# Designing a minibinder for an FHA domain-containing protein

The target is an FHA domain-containing protein from an Acidobacteriota bacterium.

Target sequence: MIIVCPSCSGRFYYDENRFQGRAAKRLGCPNCVHEFDILNPHQPAPIVPSGLDPLKFNRYVLLTISGVPMEPFVIQQAFVLIGRSEGEIITHDPQCSRRHAHVHLEQDGSVWLEDLGSTNGTLLKGQPIKEKSRLENNSEFACGQTRFQLMIHPIARSRKST

Starting binder sequence: SIMDEVFRELAEADPEVAAILRRAFERHLRYHLRRGGKGLEEFLRLYAEMLRRVVAKIRAGEFDEDDLDKFMAIPLEELQ

Predicted starting complex, target first:
């Protein structure tokens, strides 16, 4: 792939196979030695939610959505509103409340689900949540008839054991 | 020169890594000079600092592929 140094505008080649399935790499510029991050073009970009430090947030977090023909939603902010007609995720589901639930991303990488007093509740593993609840990778939840699965893709360090 | 000294230190720590990084440095130096060589002294100082961090990581047993990747961008003129 062709990369561009953000400091000197030099154009360089980087072998994409060196990502080894990781979302990002840190490079030194061949011309000015400035260090900068590059993103793997064959994986979802590491999208840092608003209010989180992009250099310290080491996860990709997305929601797959079923029951409707929608692409996975990549979480781009620390608070995501799910609603029938409001929020970052608009379900258009008559059984979903207008403002149904929040998904929260924390600096430590934990992900939380909160029901906003929805009419039909927010179901986690088939049970209505009563308070803010932690999600794990592959956790499934529902708002009305719209179903979500949380996918957490940690940026794995390739450090070998010595 | 400072570069000769740092590559000597690197070769003492890990001669295979030293050979890889010397080739990368030579490609980067050629490119820097072709662009007019502005700030060559600062370029060499900063580059030597990067290499010394690698020496320190090798000596501490903390060296990994992420440390190599910092050097793996290739100037387009060096793709033959």
């Amino acid at each position: 792939m062709i990369i561009v140094c953000p400091s000197c505008s030099g154009r360089f080649y980087y072998d994409e196979n060196r990502f080894q399935g990781r979302a990002a790499k840190r490079l030194g510029c061949p011309n000015c030695v400035h260090e900068f991050d590059i993103l793997n073009p064959h994986q979802p970009a590491p999208i840092v939610p608003s209010g989180l430090d992009p250099l310290k947030f080491n996860r990709y977090v997305l929601l797959t959505i079923s029951g409707v023909p929608m692409e996975p939603f990549v979480i781009q902010q620390a608070f995501v509103l799910i609603g029938r007609s409001e929020g970052e995720i608009i379900t258009h589901d008559p059984q979903c409340s207008r403002r149904h639930a929040h998904v929260h991303l924390e600096q430590d990488g934990s992900v939380w689900l909160e029901d906003l007093g929805s009419t039909n509740g927010t179901l986690l593993k088939g049970q209505p949540i009563k308070e803010k609840s932690r999600l794990e990778n592959n956790s499934e939840f529902a708002c009305g008839q719209t179903r979500f699965q949380l996918m957490i893709h940690p940026i794995a360090r390739s450090r070998k054991s010595t | 020169s400072i570069m000769d000294e740092v590559f000597r230190e690197l070769a003492e720590a890990d001669p295979e890594v030293a050979a890889i990084l010397r080739r990368a440095f030579e490609r980067h130096l050629r490119y820097h000079l072709r662009r007019g060589g502005k700030g060559l002294e600062e370029f060499l100082r900063l580059y030597a600092e990067m290499l010394r961090r690698v020496v320190a990581k090798i000596r501490a047993g903390e060296f990994d592929e992420d440390d190599l990747d910092k050097f793996m961008a290739i100037p387009l003129e060096e793709l033959q």

Nothing here has been assayed; every structure and every effect on binding is a model's prediction.

Mutant 1. Should we expect swapping the binder's histidine 32 to lysine to boost binding? Prediction: yes, a boost is likely. On helix 2, His32 hydrogen-bonds to both the side chain and the backbone of the target's Asn31. Lysine keeps only the backbone bond, but its flexible, positively charged donor may suit a backbone carbonyl better. This mutant becomes the template, the best design so far, on which further swaps are made.

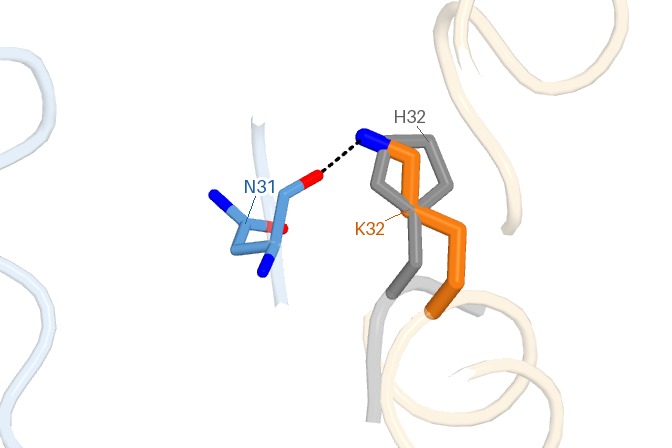
Histidine 32 to lysine, with the old side chain in gray, the new one in orange and the target's Asn31 in blue. These views use one predicted model apiece and draw its polar contacts as dashes; the description keeps to bonds found in a majority of the models.

Mutant 2. Does methionine 72 to glutamate make the binder hold the target better? Prediction: no, it should bind worse. Met72, in a binder loop, rests against the target's Arg18. Glutamate forms a salt bridge with that arginine and touches the target's Tyr14, while the binder's Asp69 loses its hydrogen bond to Tyr14. Perhaps the added acid unsettles Asp69, which also pairs with Arg18. Methionine stays.

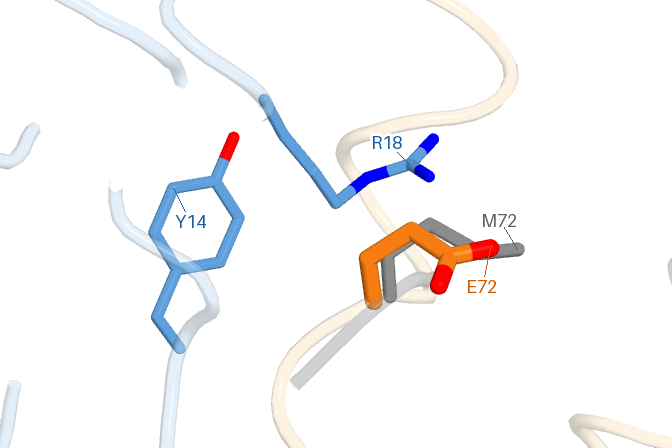
Methionine 72 to glutamate beside the target's Tyr14 and Arg18, with the old binder laid onto the new pose.

Mutant 3. Would changing the template's arginine 53 to glutamine improve our binder? Prediction: no, it is a lateral change. Arg53, on helix 3, forms a salt bridge with the target's Glu35, which glutamine hardly reaches. That bridge apparently contributes little. The template keeps arginine.

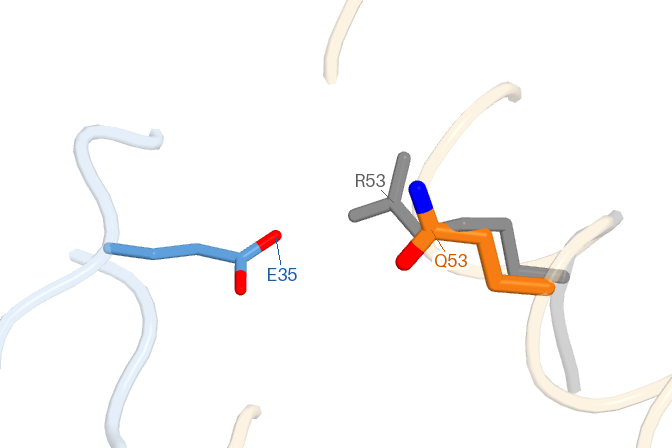
Arginine 53 to glutamine beside the target's Glu35.

Mutant 4. How does lysine 32 to glutamate change affinity for the target? Prediction: it probably lowers it sharply. Lys32 donates a hydrogen bond to the backbone of the target's Asn31. With glutamate, the model cannot place the binder reliably, so the new contacts are unknown. A plausible cause is that a carboxylate cannot donate that bond and is repelled by carbonyl oxygen. Lysine stays.

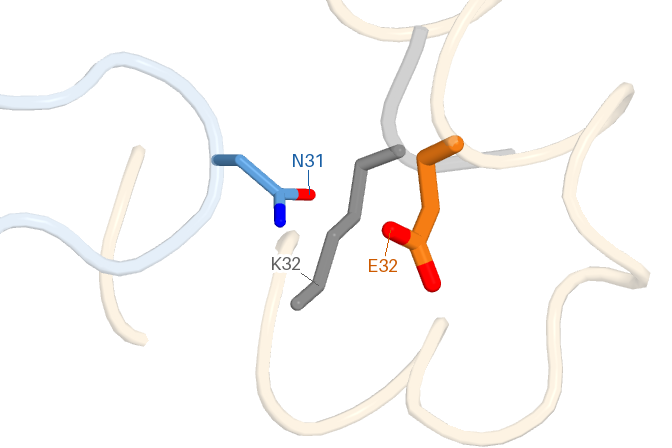
Lysine 32 to glutamate, shown with the target's Asn31.

Mutant 5. Does lysine 70 to histidine improve, impair or maintain binding? Prediction: it likely maintains it. Lys70, on helix 4, touches the target's Arg26 and forms a salt bridge with Glu35. Histidine instead lies against the target's Leu27, Gly28 and Glu35, hydrogen-bonding to the last, while the binder's Asp69 loses its bond to the target's Tyr14. Both versions bond backbone to backbone with Gly28, which may explain the tolerance. The template is unchanged.

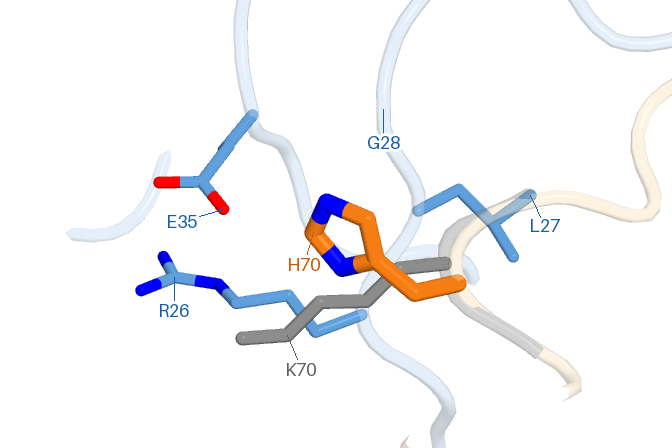
Lysine 70 to histidine among the target's Arg26, Leu27, Gly28 and Glu35.

Mutant 6. Should we expect alanine 73 to isoleucine to boost binding? Prediction: no, expect about the same. Ala73, in the loop after helix 4, touches only the target's Pro30. Isoleucine also reaches Ile3 and Phe12, and the binder's Lys70 gains packing against the target's Leu27 and Glu35. The contacts do not explain why this brings no benefit. Alanine stays.

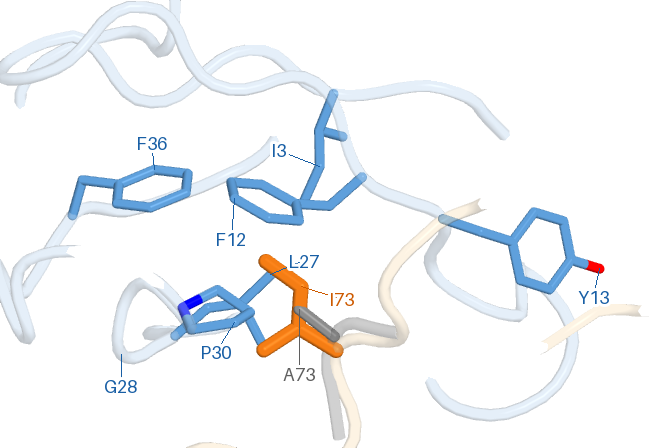
Alanine 73 to isoleucine near the target's Ile3, Phe12, Leu27 and Pro30.

Mutant 7. Does aspartate 64 to histidine make the binder bind better? Prediction: no, binding should stay about the same. Asp64 sits in a loop and has no lasting target partner in the template. Histidine touches the target's Pro69. Elsewhere, the binder's Lys70 gains packing against the target's Glu35, and the binder's Asp69 loses its hydrogen bond to the target's Tyr14. These changes may be minor or may cancel out. The swap is dropped.

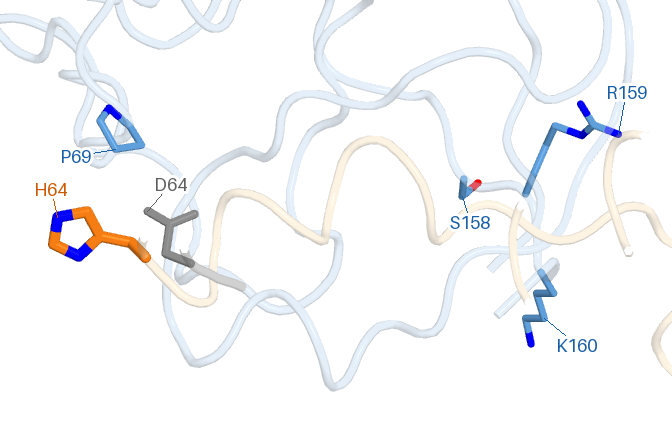
Aspartate 64 to histidine near the target's Pro69, Ser158, Arg159 and Lys160.

Mutant 8. Would changing the template's phenylalanine 43 to tryptophan improve our binder? Prediction: yes, an improvement is expected. Phe43, on helix 3, leans on the target's Asn31 and Val33. Tryptophan keeps the Val33 contact and hydrogen-bonds to the target's backbone at Pro30 and Asn31. Its ring NH, a donor that phenylalanine lacks, is the likely advantage. The binder's Met72 also gains contact with the target's Tyr14, while the binder's Pro75 leaves the target's Pro30. This mutant becomes the template.

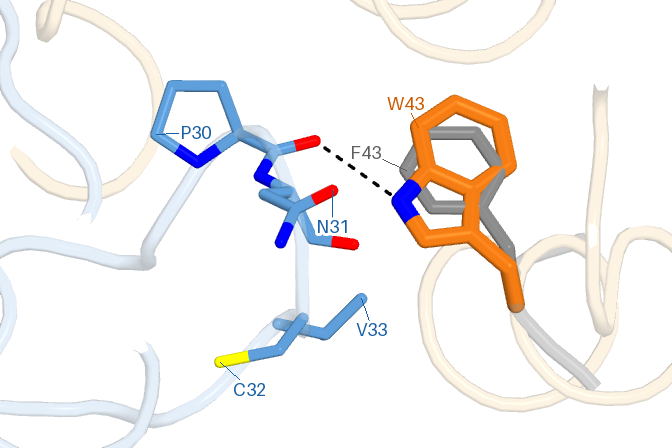
Phenylalanine 43 to tryptophan beside the target's Pro30, Asn31, Cys32 and Val33, with the old binder laid onto the new pose.

Mutant 9. With Trp43 in the binder, how does methionine 72 to glutamate change affinity? Prediction: it probably leaves it unchanged. Both side chains lie against the target's Tyr14 and Arg18. This time glutamate forms no salt bridge and the binder's Asp69 loses no bond, which may be why it is tolerated. The binder's Lys70 gains packing against the target's Glu35, and the binder's Leu76 loses contact with the target's Arg11. Methionine stays.

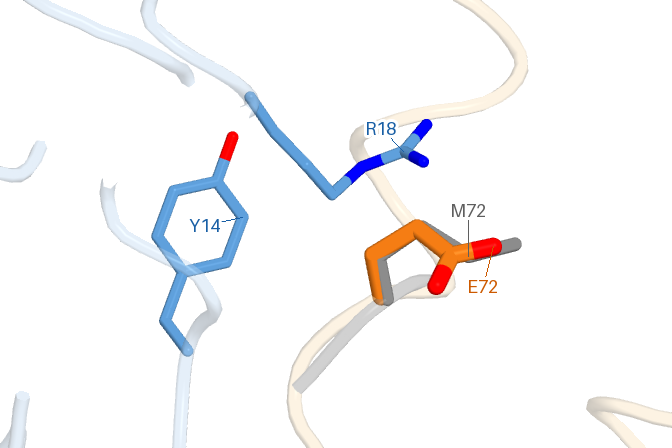
Methionine 72 to glutamate beside the target's Tyr14 and Arg18.

Mutant 10. Will alanine 73 to valine improve, impair or maintain binding? Prediction: it likely maintains it. Valine adds the target's Ile3, Phe12 and Leu27 to the Pro30 contact, and the binder's Lys70 settles against the target's Glu35. However, the binder's Met72 and Pro75 lose touch with the target's Tyr14 and Phe12, respectively, possibly offsetting the gains. The template is unchanged.

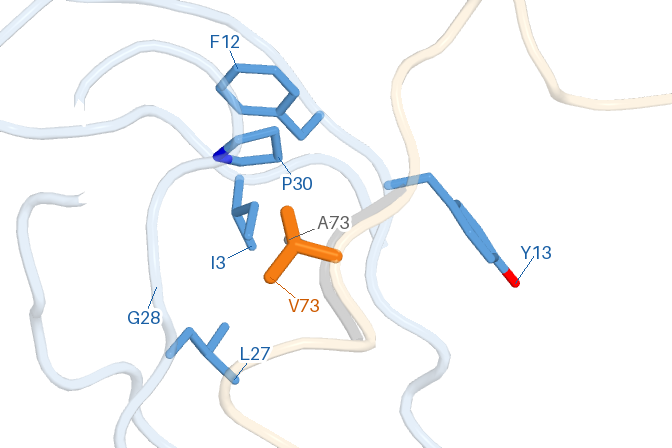
Alanine 73 to valine near the target's Ile3, Phe12, Leu27 and Pro30.

Mutant 11. Should we expect leucine 76 to alanine to boost binding? Prediction: no, expect a decline. Leu76, in the binder's C-terminal loop, covers Arg11, Phe12 and Tyr13 along a target strand. Alanine only grazes Arg11, so the lost packing is the probable cause. Leucine stays.

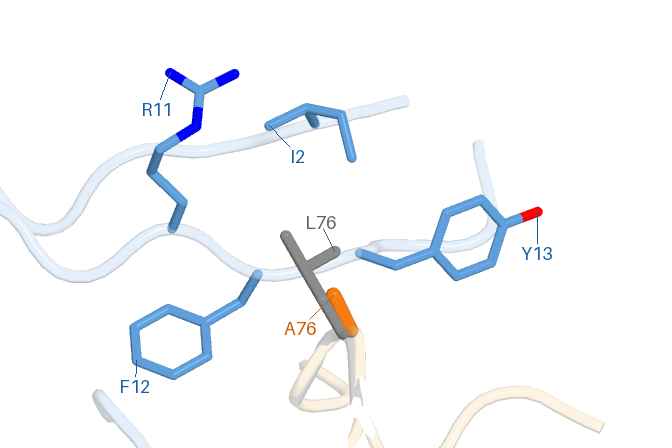
Leucine 76 to alanine near the target's Ile2, Arg11, Phe12 and Tyr13.

Mutant 12. Does glutamate 42 to arginine help the binder hold the target? Prediction: no, binding should stay about the same. Neither side chain makes a lasting target contact from this spot on helix 3, which is presumably why reversing the charge matters so little. The template keeps glutamate.

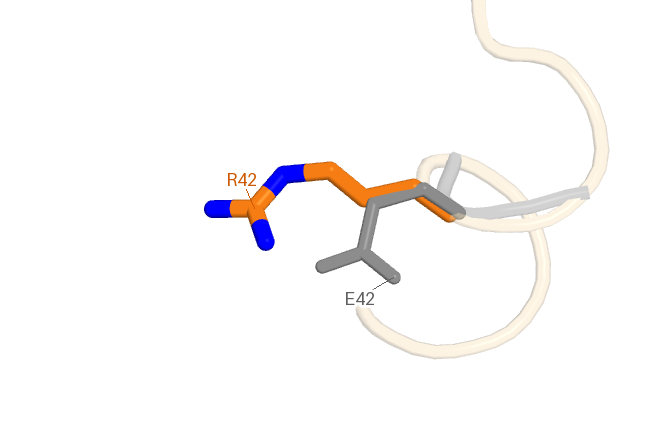
Glutamate 42 to arginine, with no target residue close enough to be drawn.

Mutant 13. Would changing the template's alanine 73 to leucine improve our binder? Prediction: yes, an improvement is expected. Where alanine meets only the target's Pro30, leucine also contacts Ile3, Phe12, Tyr14, Leu27 and Phe36, a largely hydrophobic pocket. Leucine branches farther from the backbone than valine or isoleucine, which may let it reach Tyr14 and Phe36 when they do not. The binder's Asp66 and Lys70 also gain packing against the target's Arg22 and Glu35, respectively, while the binder's Met72 leaves Tyr14. This mutant becomes the template.

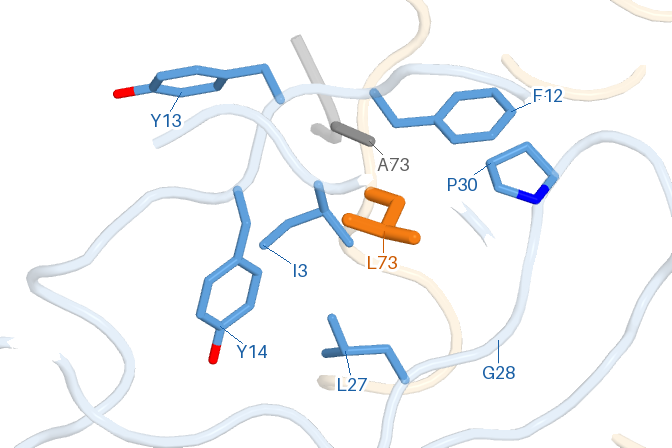
Alanine 73 to leucine among the target's Ile3, Phe12, Tyr14, Leu27 and Pro30.

Mutant 14. How does leucine 73 to phenylalanine change affinity for the target? Prediction: it probably lowers it greatly. Leucine nestles into the target's hydrophobic pocket, whereas the phenylalanine mutant yields no trustworthy bound arrangement. There are no new contacts to inspect, but the rigid ring may simply be too bulky. Leucine stays.

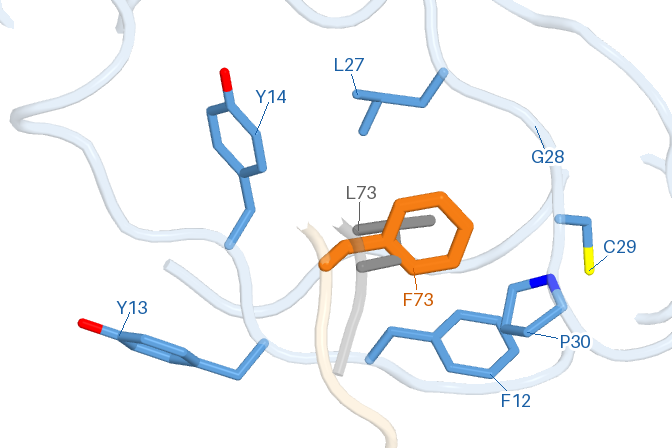
Leucine 73 to phenylalanine, shown with the target's Phe12, Tyr14, Leu27 and Pro30.

Mutant 15. Does aspartate 66 to phenylalanine improve, impair or maintain binding? Prediction: it likely impairs it. Asp66, on helix 4, forms salt bridges with the target's Arg22 and Lys25. Phenylalanine still touches both but cannot pair with their charges, and the binder's Asp69 loses its packing against the target's Tyr14. This basic patch seems to prefer an acid. The template keeps aspartate.

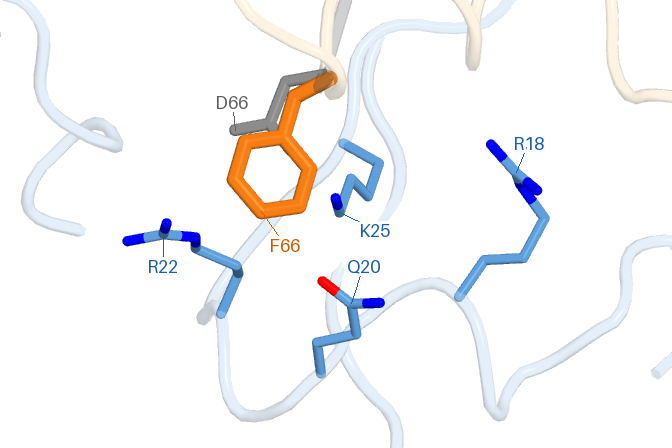
Aspartate 66 to phenylalanine near the target's Arg18, Gln20, Arg22 and Lys25, with the old binder laid onto the new pose.

Mutant 16. With Trp43 and Leu73 in the binder, should we expect methionine 72 to glutamate to boost binding? Prediction: no, expect a steep decline. Methionine rests on the target's Arg18; glutamate adds a salt bridge there and touches the target's Tyr14. The binder's Asp69 loses both its hydrogen bond and its packing with Tyr14. Losing that bond is tolerated in mutants 5 and 7, so it cannot be the whole explanation. Glutamate does harm in just those mutants where it pairs with Arg18, suggesting that it competes with Asp69. Methionine stays.

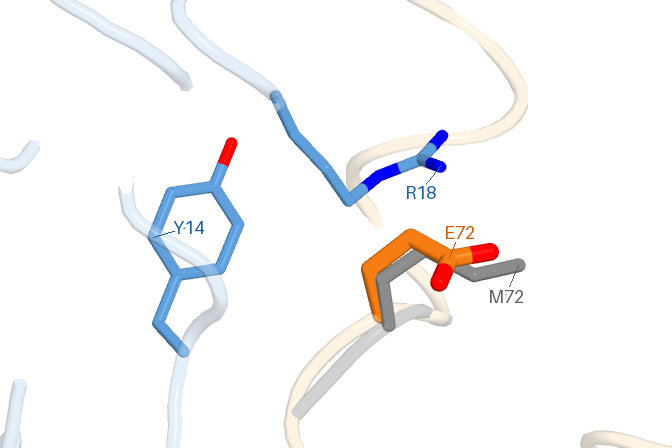
Methionine 72 to glutamate beside the target's Tyr14 and Arg18.

The best design overall is mutant 13, which combines histidine 32 to lysine, phenylalanine 43 to tryptophan and alanine 73 to leucine. It is predicted to bind far better than the starting design, and its interface is modelled with confidence.

Final binder sequence: SIMDEVFRELAEADPEVAAILRRAFERHLRYKLRRGGKGLEEWLRLYAEMLRRVVAKIRAGEFDEDDLDKFMLIPLEELQ

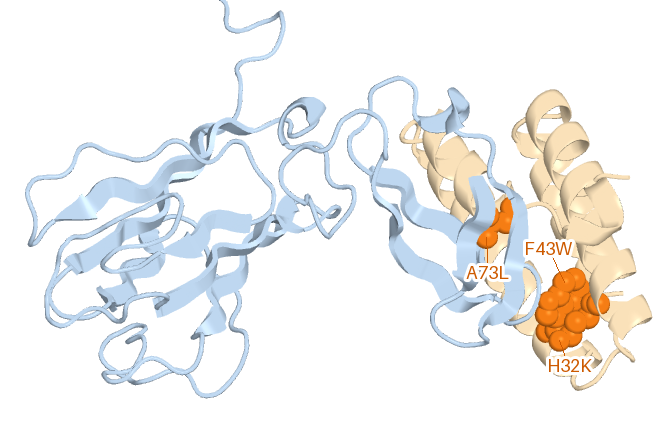
The whole final complex, with the target in pale blue, the binder in pale orange and the side chains that differ from the start as orange spheres.

For this target, the predictions favor hydrogen-bond donors facing its backbone at Pro30 and Asn31, supplied by lysine at binder position 32 and tryptophan at 43. They favor leucine at 73 for the hydrophobic pocket, where valine and isoleucine bring no gain, and leucine at 76 to cover the target's Arg11, Phe12 and Tyr13. Aspartate at 66 suits the target's Arg22 and Lys25, while methionine is the safer choice at 72. Binder positions 42, 53, 64 and 70 tolerate the swaps tried. The predictions argue against glutamate at 32 or 72, phenylalanine at 66 or 73, and trimming 76 to alanine.